# Fitting a helical minibinder to a TIGR02646 family protein

The site on this bacterial TIGR02646 family protein posed a problem of mixed chemistry: phenylalanine and methionine side chains lay among charged groups and backbone atoms available for hydrogen bonding. A 64-residue minibinder had to cover the greasy parts while accommodating the polar ones. All structures were computed, as was every judgment of whether binding rose, fell or held steady.

Target sequence: MKKIDKKEEPAFYSKCIKQRKPTQWDDIAPIRADLRAHIWEEQKRCCAYTEVLLNLNKDNFHIDHYKTQNLYPQLTFDYSNLLVSCNSEKYGAKHKDKLIKGRKEYENLINPVEESPSEYMEFTFTGHVEAVNSCRKGKETIRLFNLNEKSLVERRKTALSCFNMEGFTEEDLVQFVGEFETMIRQLYHSMQ

Starting binder sequence: MSRRNKTRAQRREEERKAEETREAAADLREHILANGGDEDDPEYRRLKRRVRDAYREYKEARAQ

Modelled complex:
Amino acid sequence: MKKIDKKEEPAFYSKCIKQRKPTQWDDIAPIRADLRAHIWEEQKRCCAYTEVLLNLNKDNFHIDHYKTQNLYPQLTFDYSNLLVSCNSEKYGAKHKDKLIKGRKEYENLINPVEESPSEYMEFTFTGHVEAVNSCRKGKETIRLFNLNEKSLVERRKTALSCFNMEGFTEEDLVQFVGEFETMIRQLYHSMQ
Amino acid sequence: MSRRNKTRAQRREEERKAEETREAAADLREHILANGGDEDDPEYRRLKRRVRDAYREYKEARAQ
Repeated sequence: MKKIDKKEEPAFYSKCIKQRKPTQWDDIAPIRADLRAHIWEEQKRCCAYTEVLLNLNKDNFHIDHYKTQNLYPQLTFDYSNLLVSCNSEKYGAKHKDKLIKGRKEYENLINPVEESPSEYMEFTFTGHVEAVNSCRKGKETIRLFNLNEKSLVERRKTALSCFNMEGFTEEDLVQFVGEFETMIRQLYHSMQ
Repeated sequence: MSRRNKTRAQRREEERKAEETREAAADLREHILANGGDEDDPEYRRLKRRVRDAYREYKEARAQ
């Protein structure tokens, strides 16, 4: 999970909100595909929470409300609350949405737009993620997004298979693996 | 010598080699997910060689 630099909202989104004055998410359905693609590029084509690679042609991701519409209806159209996440039921946004029952649970959930996730979580050479100094925010973020789910851990481990085989530079390794940039950079530097 | 003087043809070749390297890496990872990384498996060895060779060609194209 890495910090997301939310740029200024795209003009087509601002125009849609100003002109349509939407009251529910479905009111922006005509522009939702363009918005999803814009946020996907903003996030370097990776999931906000798991950093898995997202494929537009496979339609394997969605716009997530970081703060859910049910708990924060006033944030439904707030651009800084809109991220893209993989469609997995086992981890990421859909796992978070099943577990969050109240607003207080966000107090210990990392917001990748507002803070640097590497302050609270670090990766291991086994493909796992751990809370820095066992901090509560790291632990709760790992639990709510299920960041140590078995298949996700295995996927991160395969990304590490390239470190010692081919003599990749750090930048080339990030480029050609195409996902898990935070883990790759952190572990690459730990080996130097 | 300036790297910024690459021709359009050289830039297209570099990008082609980058795409081949991404595809080779993706295929190797899919194999590991499905079958594991067994050094005695000829297909695993073949996929590793493909990544190595594609990356070497990419570096050569980039260095033009």

Each design was made from, and compared with, the best one so far, called the reference. Mutations always refer to the binder.

## The two binder helices

The first design carried R52W in helix 2, where Arg52 had no steady contact with the target. The mutation was annotated as strongly reducing predicted affinity. No reliable binding pose emerged, a result the original contacts did not explain.

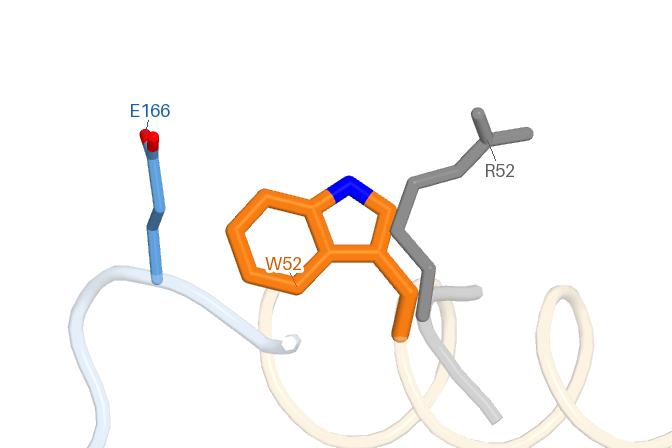
R52W near target Glu166, with the old side chain in gray, the new one in orange and target residues in blue. The close-ups each come from a single predicted structure, whose polar contacts are dashed; only those that persist from model to model count as bonds in the text.

R29H changed an arginine in helix 1 that packed against target Thr158, Ala159 and Glu179. It also formed a salt bridge with Glu179 and hydrogen bonds to Thr158 and the backbone of Arg155, whose positive charge lay close to its own. Carrying R29H, the modelled complex appeared far less stable than the reference. The binder could not be placed with confidence; perhaps a rigid, polar ring suited this patch poorly.

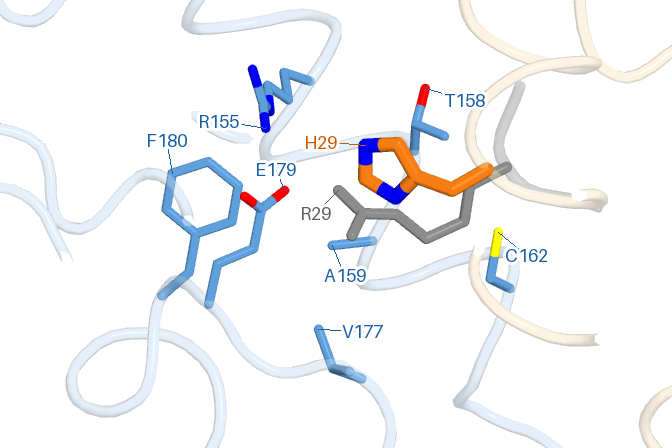
R29H with target Arg155, Thr158, Ala159 and Glu179.

V51K replaced a helix 2 valine that rested on target Phe168. The predicted binding call was much weakened, and no convincing pose was found. Burying a charge against a phenyl ring would plausibly have been costly.

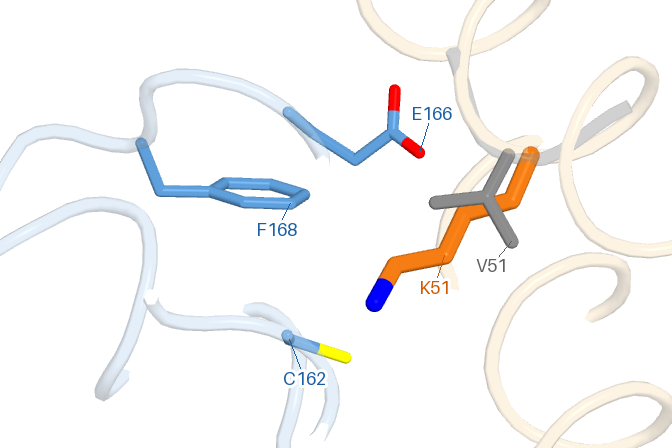
V51K laid onto the earlier pose, with target Cys162, Glu166 and Phe168.

The next design paired K48E with V51Y, altering the residues that touched target Met165 and Phe168, respectively. The pair was predicted to reduce affinity sharply, and the binding mode was unresolved. Charge reversal near target Glu166 or crowding by tyrosine could have been responsible.

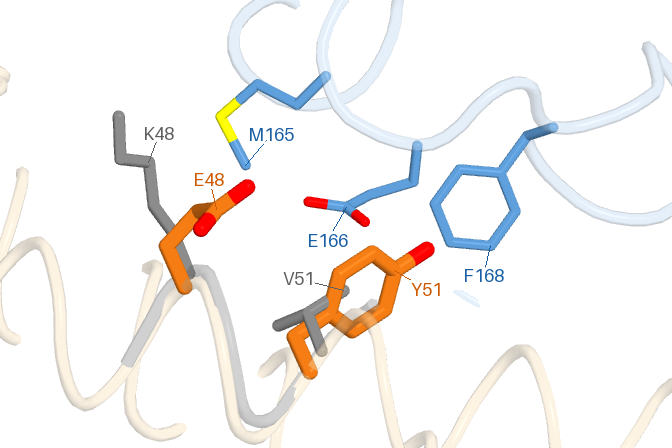
K48E and V51Y laid onto the earlier pose, with target Met165, Glu166 and Phe168.

## Around target Met165 and the neighboring loop

L28F and R62K came together. Leu28 only grazed target Met165, while Arg62 formed a salt bridge with target Asp172. With both mutations, the modelled complex appeared more stable, and this design became the reference. Phe28 packed against target Ser161 and Met165, Lys62 made no lasting contact, and binder Tyr55 lost its hydrogen bond to the target's Thr169 backbone. Added aromatic packing may have outweighed the polar losses, although neither mutation was tested alone.

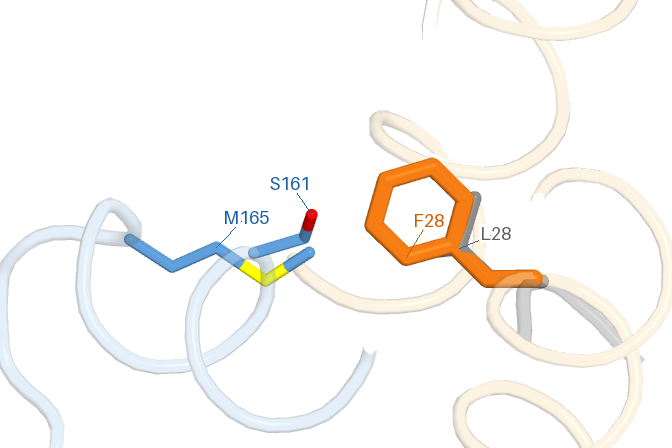
L28F with target Ser161 and Met165.

I32K, Y55D and K59Y followed. Ile32 lay against target Thr158, and Lys59 brushed Gly167. Tyr55 packed on target Gly167, Phe168, Asp172 and Phe176, with hydrogen bonds to Asp172 and the Gly167 backbone. Predicted binding was greatly weakened, with no dependable pose. Trading that ring for a negative charge near Asp172 was a likely contributor, though not an isolated one.

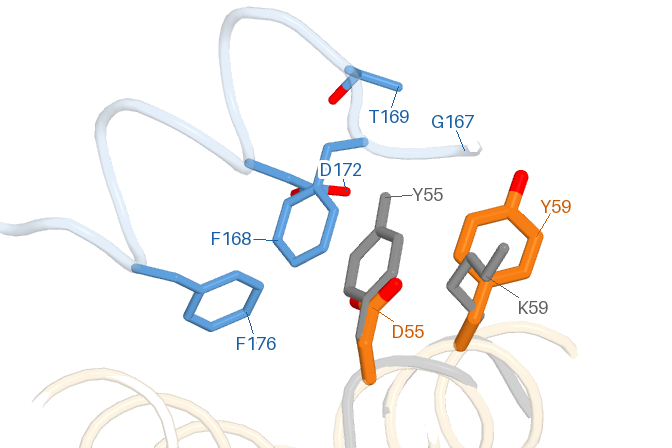
Y55D and K59Y laid onto the earlier pose, with target Gly167, Phe168, Asp172 and Phe176.

F28E and K48Q changed two residues that touched target Met165; Phe28 also met Ser161. The annotation was a large predicted loss of affinity. No pose could be trusted, and a carboxylate was probably a poor substitute for a ring beside methionine, though K48Q may also have mattered.

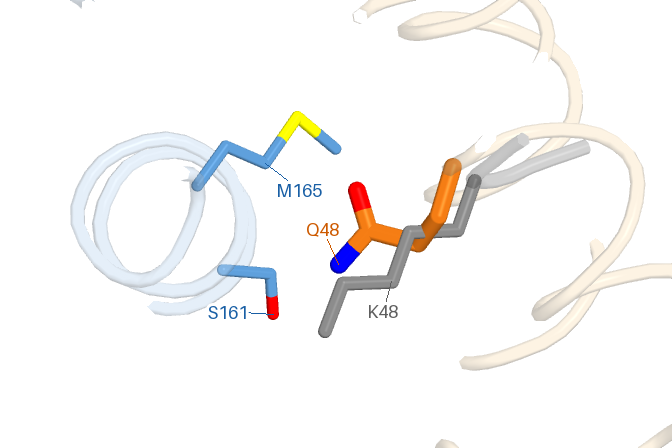
K48Q laid onto the earlier pose, with target Ser161 and Met165.

## From the Thr158 helix to Phe176 on the target

Another design combined R29L, L33F and V51S. Arg29 still held its hydrogen bonds and salt bridge, Leu33 touched target Glu154 and Thr158, and Val51 now touched both Met165 and Phe168. This complex was computed to be much less stable than the reference. Without a settled pose, the loss could not be assigned to any one mutation.

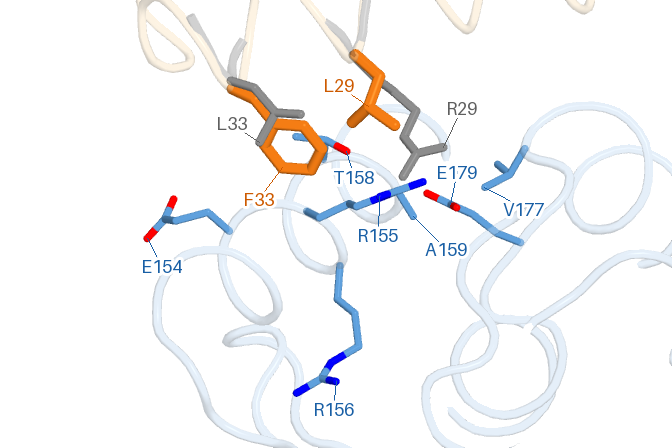
R29L and L33F laid onto the earlier pose, with target Glu154, Arg155, Thr158 and Glu179.

L33F was then paired with Y55S, changing the leucine on target Glu154 and Thr158 and the tyrosine spanning Gly167 to Phe176. The predicted call was severely weakened binding, and the pose was indeterminate. Serine kept a hydroxyl but presumably lacked tyrosine's reach and packing surface; Phe33 could also have interfered.

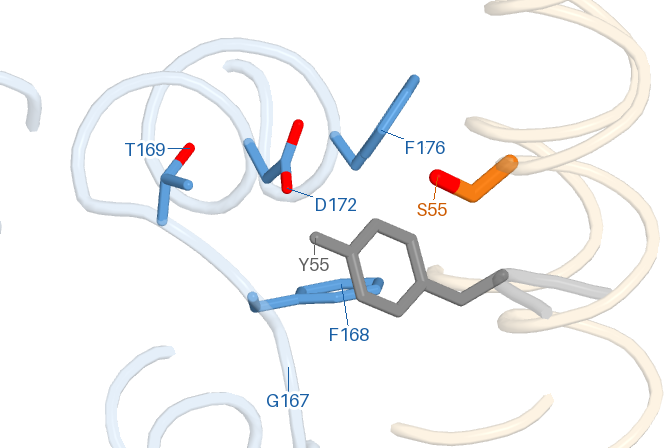
Y55S with target Gly167, Phe168, Asp172 and Phe176.

Y58Q removed a helix 2 ring that lay against target Phe176. It was annotated as strongly affinity-reducing in the prediction, and no credible pose remained. Because this mutation stood alone, it suggested that aromatic cover at position 58 mattered.

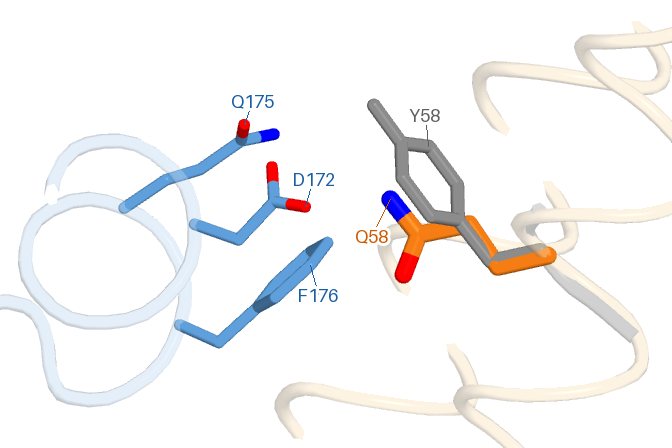
Y58Q laid onto the earlier pose, with target Asp172, Gln175 and Phe176.

R22K, Y55V and Y58R altered three residues that all touched target Phe176. Carrying them, the modelled complex appeared far less stable, with no well-defined arrangement. Losing both tyrosines probably stripped away too much packing, while the part played by R22K stayed unknown.

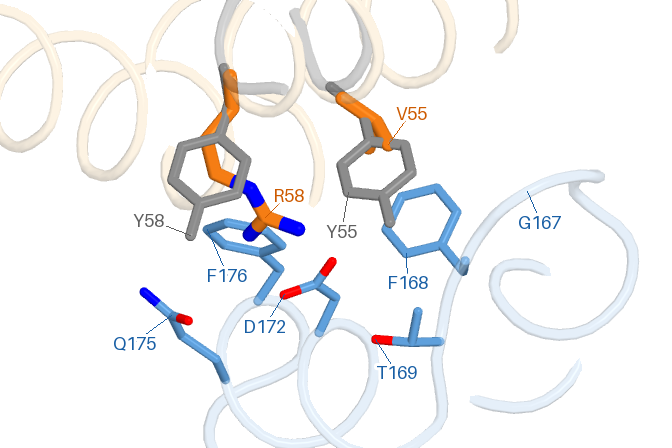
Y55V and Y58R laid onto the earlier pose, with target Phe168, Asp172 and Phe176.

A18F and V51W enlarged the alanine on target Phe176 and the valine on Met165 and Phe168. Predicted binding was weakened relative to the reference. The binder adopted a different pose, with Phe18 on target Arg45 and Leu53, and Trp51 on Phe168, Asp172, Gln175 and Phe176. The added bulk may not have fitted the earlier arrangement.

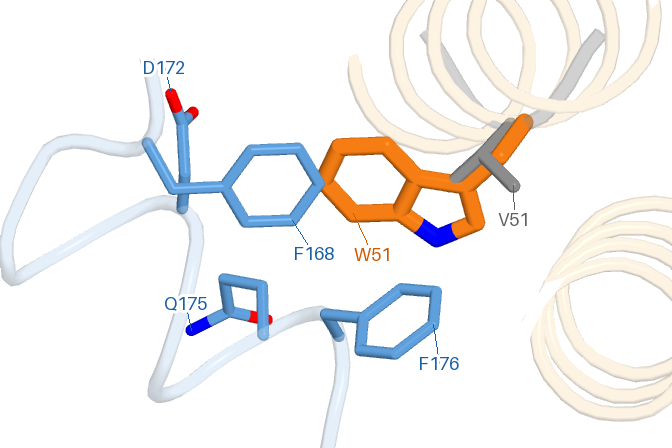
V51W with target Phe168, Asp172, Gln175 and Phe176, the old binder laid onto the new pose.

A18V, Y44H and Y55T came next. Ala18 touched target Phe176, Tyr44 had no regular partner, and Tyr55 held its network around Phe168 and Asp172. Together they were predicted to reduce affinity greatly. The pose shifted: Val18 met target Gln175 and Phe176, Thr55 met Phe163 and Phe168, and His44 remained unengaged. Binder Phe28 moved from target Ser161 and Met165 to Cys162. New contacts apparently failed to compensate for those lost, including both Tyr55 hydrogen bonds.

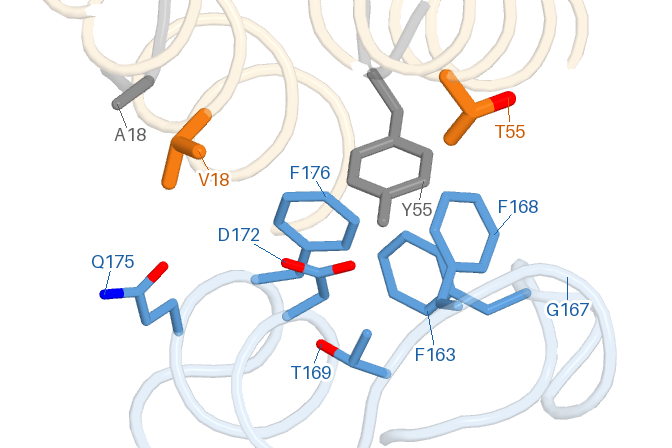
Y55T and A18V with target Phe163, Phe168, Asp172, Gln175 and Phe176.

## Helix 1 and the target surface beneath it

R29L was tested alone, replacing the arginine that bonded to target Arg155, Thr158 and Glu179. The modelled complex appeared more stable, and this design became the reference. Leu29 packed on target Thr158, Ala159, Cys162 and Val177. Binder Ala25 gained contact with target Phe176 as Ala18 lost it, and Phe28 left Ser161 and Met165.

This largely nonpolar patch seemed to suit leucine better than arginine or histidine, and removing the charge beside Arg155 may also have helped. The earlier loss with R29L therefore probably arose from L33F, V51S or the combination.

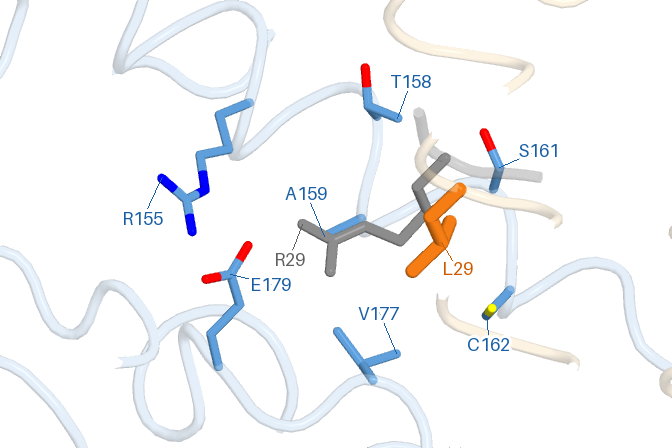
R29L with target Arg155, Thr158, Ala159, Cys162, Val177 and Glu179.

R22F, A25V and A26Q changed two residues touching target Phe176 and a third, Ala26, with no stable contact. The predicted binding call was improved, making this the new reference. Phe22 packed on target Phe176, Val25 reached both Phe168 and Phe176, and Gln26 hydrogen-bonded to the backbone of Phe176 and Val177. Fuller packing and the new bonds were both plausible contributors, but their shares could not be separated.

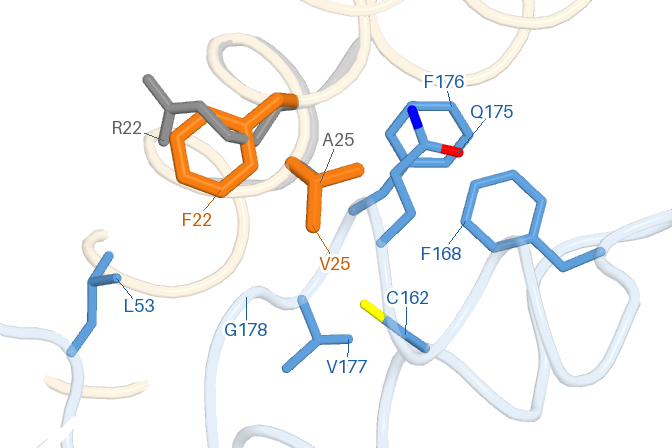
R22F and A25V with target Phe168, Phe176 and Val177.

## The interface as a whole

That last design was the best overall, carrying R22F, A25V, A26Q, L28F, R29L and R62K. It was predicted to bind far better than the starting binder, through a confidently modelled interface in which Phe28 again touched target Met165.

Final binder sequence: MSRRNKTRAQRREEERKAEETFEAVQDFLEHILANGGDEDDPEYRRLKRRVRDAYREYKEAKAQ

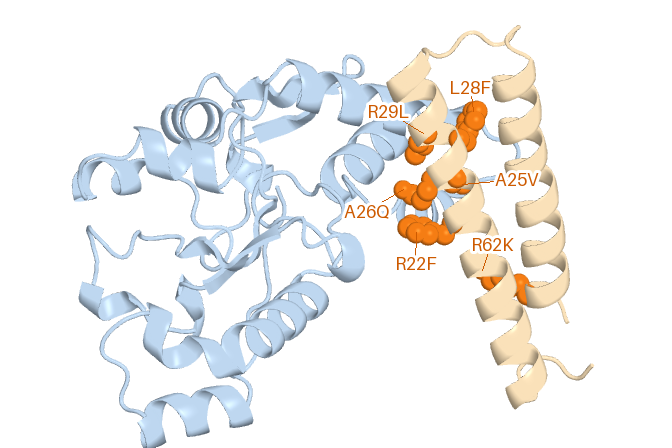
The final complex, with the target in pale blue, the binder in pale orange and side chains that differ from the start as orange spheres.

The predictions favored surrounding target Phe176 with binder Thr21, Phe22, Val25, Tyr55 and Tyr58, while Gln26 bonded to the nearby backbone. Tyrosine at 55 supplied both a ring and hydrogen bonds to target Gly167 and Asp172. Target Met165 and Phe168 were best served by compact Val51, with Phe28 and Lys48 alongside the methionine. Around target Thr158, the preference was for aliphatic side chains at 29, 32 and 33, even at the cost of a salt bridge.

The predictions disfavored lysine at 51, histidine at 29, glutamine at 58 and tryptophan at 52. On evidence from combined mutations only, they also argued against replacing Tyr55, putting glutamate at 28, or placing larger rings at 33 and 51.